Researcher: Which surface of the target, the phosphoenolpyruvate synthase regulatory protein from the Terrabacteria group, does this 69-residue minibinder cover?

Target: MSNRVIFVVSDSVGETAELVVKAALSQFDGGSSDHSNIRRIPYVEDVGTIKEVISLAKADNGIVCFTLVVPEMRQFLIEEAEANGVVYYDIIGPLIDKMETAYGNEAKHEPGRVRQLDEDYFKKVEAIEFAVKYDDGRDKRYSKG

Starting binder: SELEELVRYLERILAVLRRELREVREEMRRNPGDGETNRSLRRYYRLLRRILRRYRRRYREVRELLRAQ

The predicted pose of the binder on its target:
């Protein structure tokens, strides 16, 4: 029981999620809560990766704990875990929901907002993808020095 | 600039993923053979490798845009 693999899934670096999981593990007799039981999967941004995590957890009889701030990603993970009988826990979603109610306004849902670059990152990735599509492989970018 | 900040951000992501991959490789070495533990670790490793490749691709693209400035 204490050797059950725990996947810690994050849309950012995942340090907070990992610390919460380690604190919880310390309450059990296998409680070294060392990294051999924890598998960190950081910077998850797509449903395909989430499906693969659930597949891994199913094969290992593991647990999935996650911090995904985008509601659609949380919902997808929950549905996939339930369809496959995988134990999961949403570390941050219920807290965000409570705070939305308390503040009377909606959360931003921006991964890594504690570190302010994530919105800029997504905008730049979209711009890069647009530029690549319309530049059609002329290669002049590589020679500009 | 915004591109320079994005490069630094991607470098941080790559460093995190490379560290995770190194740790998994060490664990695989401690669990050799074709048993369930090793197969599980290999699947986990392949998943992390896939995530790394996506960010490495983006990193190269952003670096090219920065050089084009």
């Amino acid at each position: 029981m204490s050797n059950r693999v725990i996947f810690v899934v994050s849309d950012s670096v995942g340090e907070t999620a990992e610390l919460v999981v380690k604190a919880a593990l310390s309450q059990f007799d296998g409680g070294s809560s060392d990294h051999s039981n924890i598998r960190r999967i950081p910077y998850v941004e797509d449903v395909g990766t989430i499906k693969e995590v659930i597949s891994l957890a199913k094969a290992d009889n593991g647990i999935v704990c996650f911090t995904l701030v985008v509601p659609e990603m949380r919902q997808f993970l929950i549905e996939e875990a339930e369809a496959n009988g995988v134990v999961y826990y949403d570390i941050i979603g219920p807290l965000i929901d409570k705070m939305e109610t308390a503040y009377g306004n909606e959360a931003k849902h921006e991964p890594g907002r504690v570190r302010q670059l994530d919105e800029d990152y997504f905008k730049k990735v979209e711009a890069i993808e647009f530029a690549v599509k319309y530049d059609d492989g002329r290669d002049k970018r590589y020679s500009k020095g | 600039s915004e591109l320079e900040e994005l490069v630094r951000y991607l470098e941080r992501i790559l460093a995190v993923l490379r560290r995770e991959l190194r740790e998994v490789r060490e664990e695989m070495r401690r669990n050799p053979g074709d048993g369930e533990t090793n197969r599980s670790l290999r699947r986990y490793y392949r998943l992390l490798r896939r995530i790394l490749r996506r960010y490495r691709r983006r990193y190269r693209e952003v670096r090219e845009l920065l050089r084009a400035q």

Modeller: Its two helices cover the target's strand from Arg39 to Pro42, the following loop, the helix carrying Thr49 to Asp60, and a helical patch around Tyr121. Every structure and effect here is a computed prediction, with no laboratory measurement behind it. Each mutant is compared with the template, the best design so far.

Researcher: Binder Ser40 hydrogen-bonds to target Arg39 and Asp60, and Leu47 nestles among target Ile41, Glu52, Val53 and Leu56. How does Ser40Asp+Leu47Arg rate for predicted affinity?

Modeller: Strongly negative, most likely. No reliable binding position emerges. Aspartate may repel target Asp60, and arginine may bury a charge in a largely hydrophobic patch.

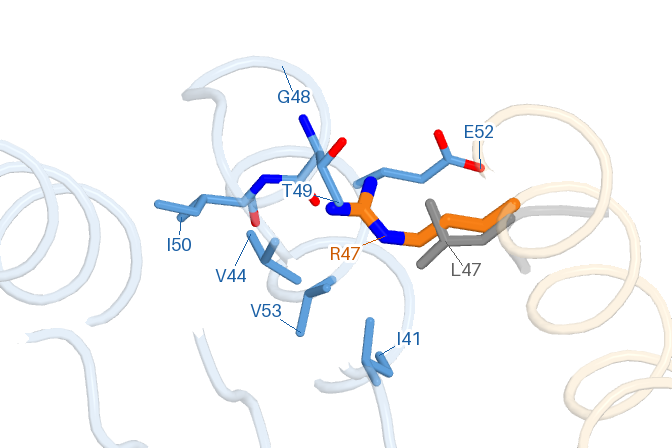
Leu47Arg overlaid on the template's pose, old side chain gray and new orange, with target Ile41, Glu52 and Val53 in blue. Only one of the repeated predictions is pictured each time, with dashes for its possible hydrogen bonds; the text counts only contacts that most of the models share.

Researcher: Binder Glu27 grazes target Ser36, while Tyr55 rests against target Tyr43 and hydrogen-bonds to its backbone. Does Glu27Asn+Tyr55Arg enhance predicted affinity?

Modeller: No, it is diminished. Asn27 still grazes the serine, and Arg55 pairs with target Glu45, which binder Arg58 releases as the binder shifts. The new salt bridge may not repay the lost ring and backbone bond.

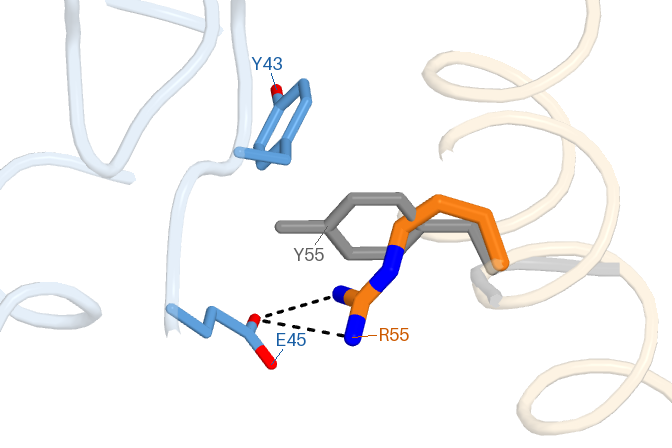
Tyr55Arg with target Tyr43 and Glu45.

Researcher: Binder Glu23 forms a salt bridge with target Arg40, and Leu41 just reaches target Arg39. What is the expected effect of Glu23Tyr+Leu41Tyr?

Modeller: It is expected to diminish binding. The tyrosines meet target Ser36 and Arg39, but the binder moves, and its Val16 leaves target Val13 and Tyr43. Losing that packing and the salt bridge probably outweighs the gains.

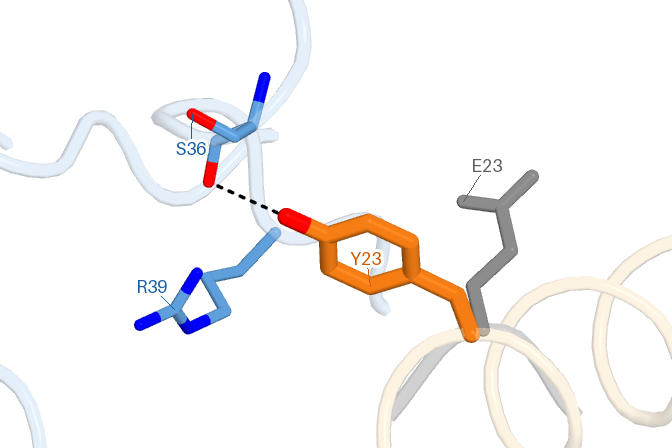
Glu23Tyr with target Ser36 and Arg39.

Researcher: Binder Ile51 sits against target Thr49, and Glu64 skims target Arg141 and Tyr142. Rate Ile51Phe+Glu64Thr for predicted affinity.

Modeller: Negative, most likely. Phe51 adds target Ile41, while Thr64 has no lasting partner. The binder shifts and loses some packing against target Tyr43, Leu56 and Tyr121, perhaps to accommodate the ring.

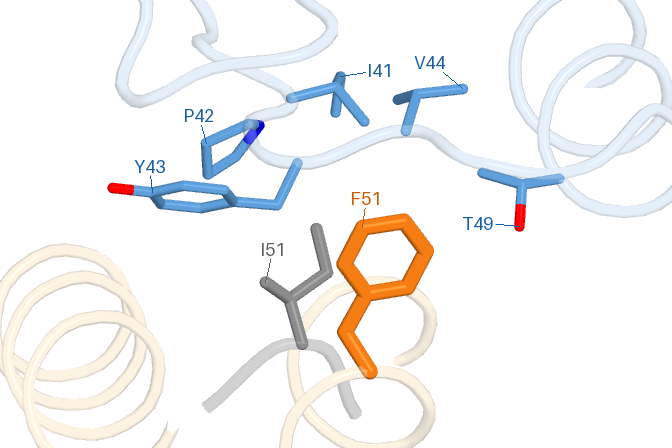
Ile51Phe with target Ile41 and Thr49.

Researcher: Binder Ser40 bonds to target Arg39 and Asp60, and Arg50 pairs with target Glu52. Does Ser40Trp+Arg50Tyr improve on the template's modelled affinity?

Modeller: No, it is comparable, so the template stays. In a shifted pose, Trp40 spreads over target Val5, Phe7, Arg39, Leu56 and Asp60, and Tyr50 meets target Asp46. The broader packing may offset the lost salt bridge and lost contacts along the first helix.

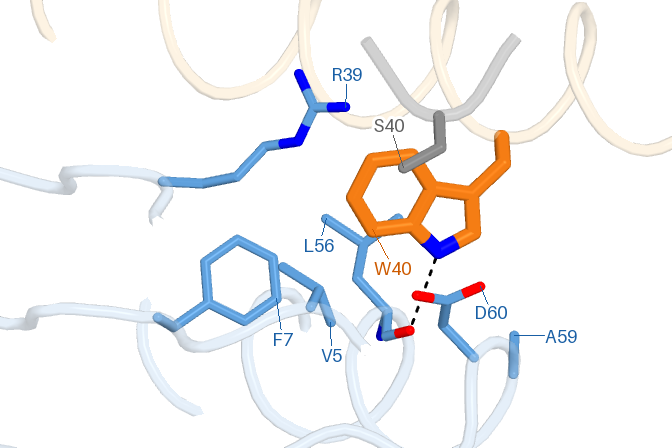
Ser40Trp with target Val5, Phe7, Arg39, Leu56 and Asp60.

Researcher: Binder Ile13 touches target Tyr43, while Tyr44 lies along target Arg39 and Arg40, bonding to the latter's backbone. What should Ile13Phe+Tyr44Gln do?

Modeller: It is expected to diminish binding greatly. Phe13 keeps its partner, and Gln44 keeps the backbone bond but stops packing against target Arg40. Glutamine may cover the strand too thinly, or phenylalanine may disturb its neighbours, since binder Leu17 loses target Pro42.

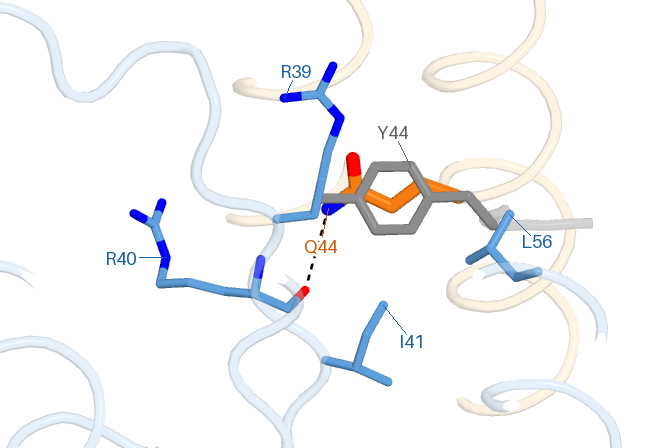
Tyr44Gln with target Arg39, Arg40 and Ile41.

Researcher: Binder Leu47 fills the patch around target Ile41, Val53 and Leu56, and Ala68 has no regular partner. How does Leu47Tyr+Ala68Leu rate?

Modeller: Strongly negative for predicted affinity. The binder cannot be placed with confidence. Tyrosine may be too large and polar for that patch, though its effect is not isolated.

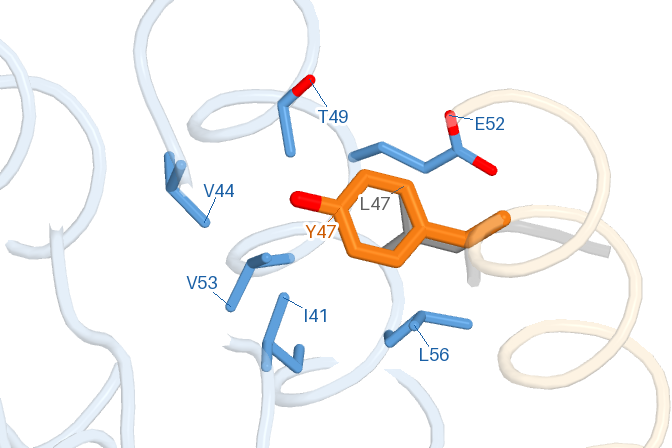
Leu47Tyr overlaid on the template's pose, with target Ile41, Val53 and Leu56.

Researcher: Binder Tyr9 contacts target Leu117, Asp118 and Tyr121, hydrogen-bonding to the aspartate, and Glu64 skims target Arg141 and Tyr142. Does Tyr9Ile+Glu64Tyr enhance computed affinity?

Modeller: No, it is comparable, and neither substitution is kept. Ile9 retains target Leu117 and Tyr121, and Tyr64 brushes target Lys144. Hydrophobic contact at position 9 seems sufficient without the hydrogen bond.

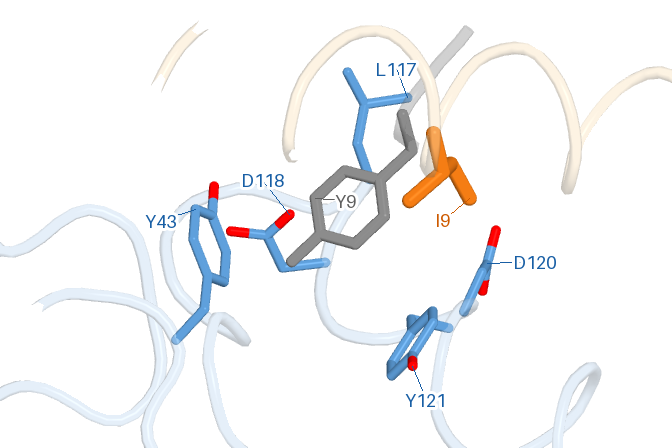
Tyr9Ile with target Leu117, Asp118 and Tyr121.

Researcher: With binder Tyr9 on that same patch and Ile51 on target Thr49, what is expected of Tyr9Trp+Ile51Phe?

Modeller: Much weaker binding is expected. The binder shifts and Trp9 finds no stable contact, although Phe51 reaches target Ile41, Val44 and Thr49. Tryptophan may fit poorly, and both mutants carrying Phe51 suggest that extra contacts need not mean a better fit.

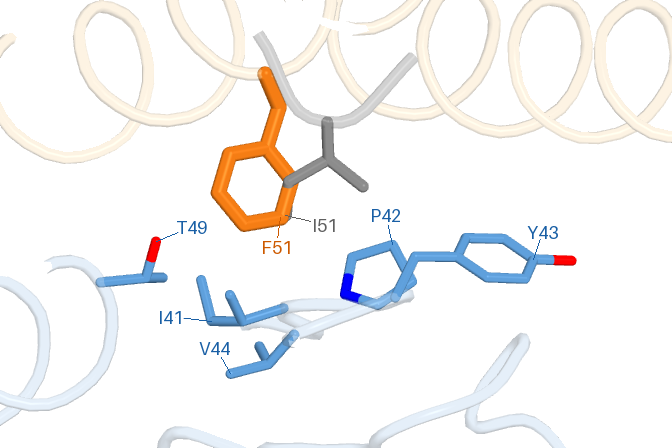
Ile51Phe with target Ile41, Val44 and Thr49.

Researcher: Binder Leu65 leans on target Ile128, and Ala68 is unengaged. Rate Leu65Trp+Ala68Glu for predicted affinity.

Modeller: Null, most likely, so the template stands. Trp65 only grazes target Val132, and Glu68 stays free. This end of the helix probably contributes little.

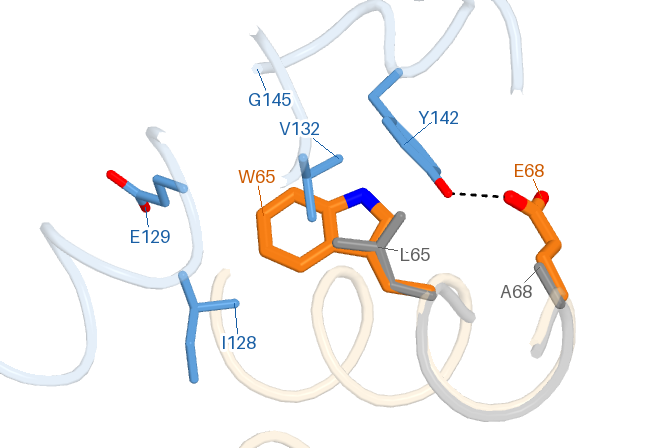
Leu65Trp+Ala68Glu with target Ile128, Glu129 and Val132.

Researcher: Binder Leu10 touches target Tyr121, and Leu17 touches target Pro42. Does Leu10Pro+Leu17Phe show enhanced affinity?

Modeller: No, it is predicted to be diminished. Pro10 loses its contact, and Phe17 gains target Tyr43 as the pose shifts and binder Ile13 and Val16 lose it. Proline, lacking a backbone amide hydrogen, may distort the helix, or the ring may displace its neighbours.

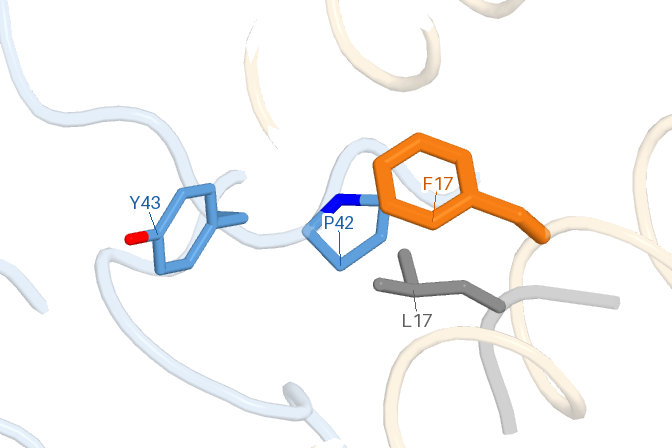
Leu17Phe with target Pro42 and Tyr43.

Researcher: Binder Glu2 lies against target Lys124, while Asn31, in the loop, has no consistent contact. What is the expected effect of Glu2Ile+Asn31His?

Modeller: It is expected to enhance binding, and this mutant becomes the template. The binder repositions, but neither new residue holds the target steadily, so the contacts do not explain the gain.

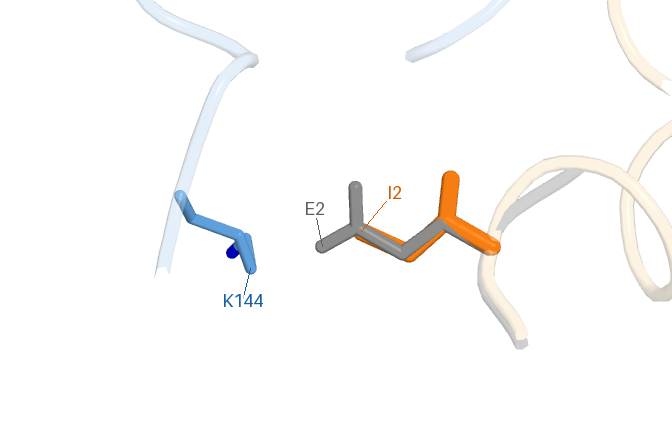
Glu2Ile with target Lys144.

Researcher: Binder Ile13 touches target Tyr43, while Arg54 now pairs with target Glu45 and Asp46 and hydrogen-bonds to Thr49. How does Ile13Trp+Arg54Trp rate for predicted affinity?

Modeller: Strongly negative, most likely. No dependable pose remains. Trp54 cannot supply the charge that suits the acidic loop, and Trp13 may crowd target Tyr43.

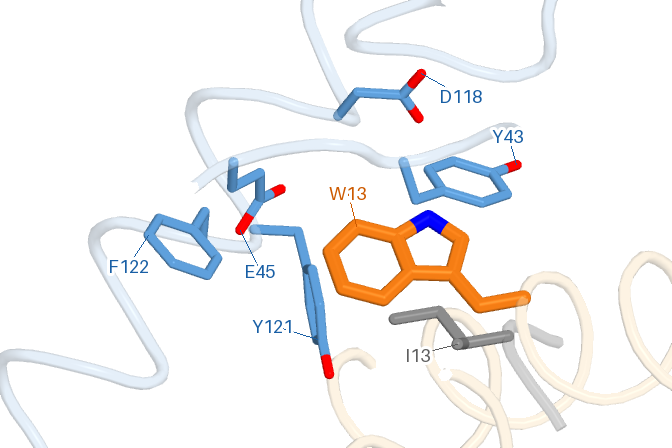
Ile13Trp with target Tyr43, Glu45 and Tyr121.

Researcher: Binder Leu48 lightly touches target Arg40, Ile41 and Pro42, and Arg50 pairs with target Glu52. Does Leu48Asn+Arg50Ala enhance modelled affinity?

Modeller: No, it is greatly diminished. Asn48 remains marginal, Ala50 loses contact, and the shifted binder also drops salt bridges from Arg43 to target Asp60 and from Arg54 to target Glu45. Lost charge pairing may contribute, as may asparagine's poor fit to helices.

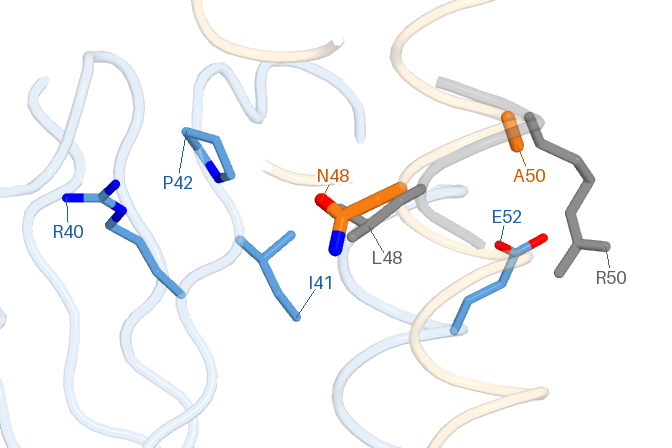
Leu48Asn+Arg50Ala with target Arg40, Ile41, Pro42 and Glu52.

Researcher: Binder Glu5 forms a salt bridge with target Lys123, as Glu20 does with target Arg40. What should Glu5Asp+Glu20Leu do?

Modeller: It is expected to enhance binding, and both substitutions join the template. Asp5 merely brushes target Tyr121, while Leu20 settles against target Arg40 and Pro42. Covering the proline and the arginine's hydrocarbon stem may be worth more than exposed salt bridges, though neither substitution can be credited alone.

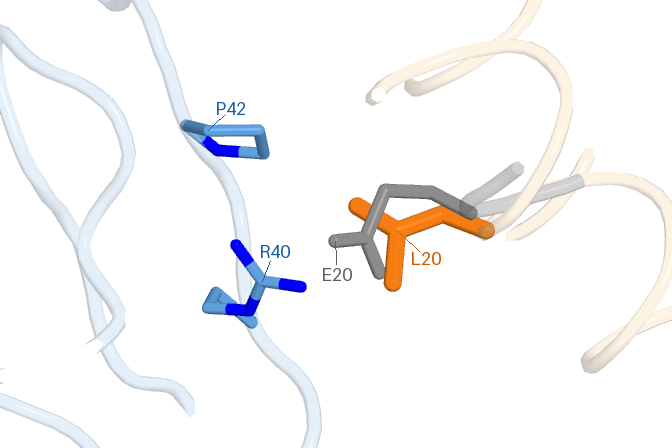
Glu20Leu with target Arg40 and Pro42.

Researcher: Binder Leu6 now rests on target Val125, and Arg12 has no steady partner. Rate Leu6Ile+Arg12Glu for predicted affinity.

Modeller: Null, most likely, so neither is kept. Glu12 pairs with target Arg115, while Ile6 only skims target Tyr121 and Val125. The gain and loss may cancel, or both may be minor.

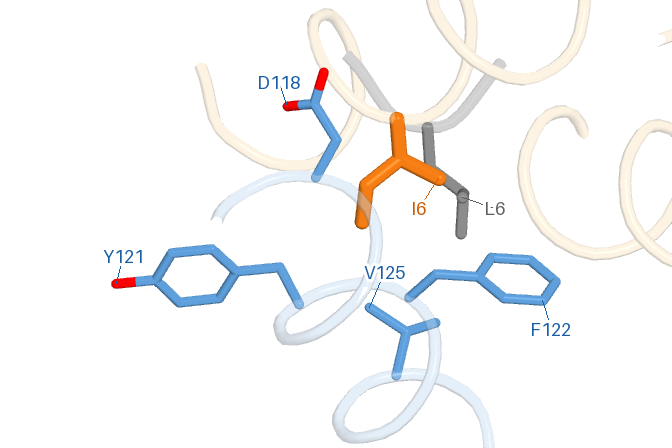
Leu6Ile with target Tyr121 and Val125.

Researcher: Binder Leu47 still contacts target Ile41, Glu52, Val53 and Leu56, beside Ile51 on target Thr49. Does Leu47Phe+Ile51Arg enhance predicted affinity?

Modeller: No, it is sharply diminished. No convincing bound arrangement appears. The ring may overfill the patch, and arginine may bring charge into a confined space.

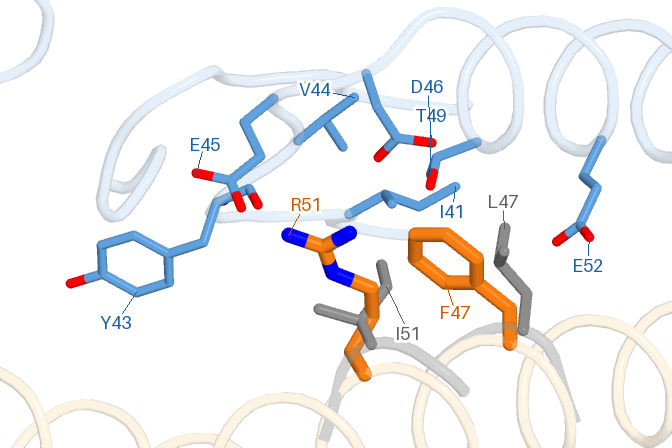
Leu47Phe+Ile51Arg overlaid on the template's pose, with target Ile41, Thr49 and Glu52.

Researcher: Which design is best overall?

Modeller: The one carrying Glu2Ile+Glu5Asp+Glu20Leu+Asn31His, which has a confidently modelled interface and is predicted to bind better than the start.

Final binder: SILEDLVRYLERILAVLRRLLREVREEMRRHPGDGETNRSLRRYYRLLRRILRRYRRRYREVRELLRAQ

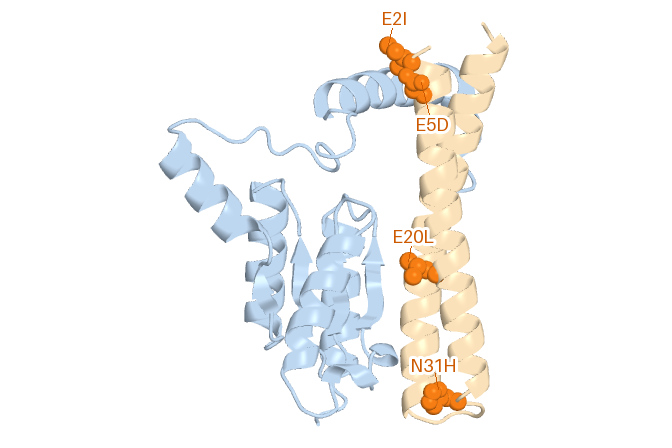
The final complex, target pale blue and binder pale orange, with side chains changed from the start as orange spheres.

Researcher: What does this target want from a binder?

Modeller: The predictions favor a compact hydrophobic centre: binder Leu47 against target Ile41, Val53 and Leu56, and Ile51 against target Thr49. On the first helix, aliphatic Ile13, Val16, Leu17 and Leu20 cover target Arg40, Pro42 and Tyr43. Binder Tyr44 and Tyr55 combine ring packing with hydrogen bonds to the target's backbone.

Around that centre, they favor arginines facing acids: binder Arg43 with target Asp60, Arg50 with target Glu52, Arg54 with target Asp46, and Arg58 with target Glu45 and Glu126. Isoleucine at binder position 9 and tryptophan at 40 or 65 appear tolerated.

Because substitutions come in pairs, individual blame is uncertain. Still, the predictions argue against rings or charges at binder positions 47 and 51, aromatics at 13, proline within a helix, and giving up either of the backbone-bonding tyrosines.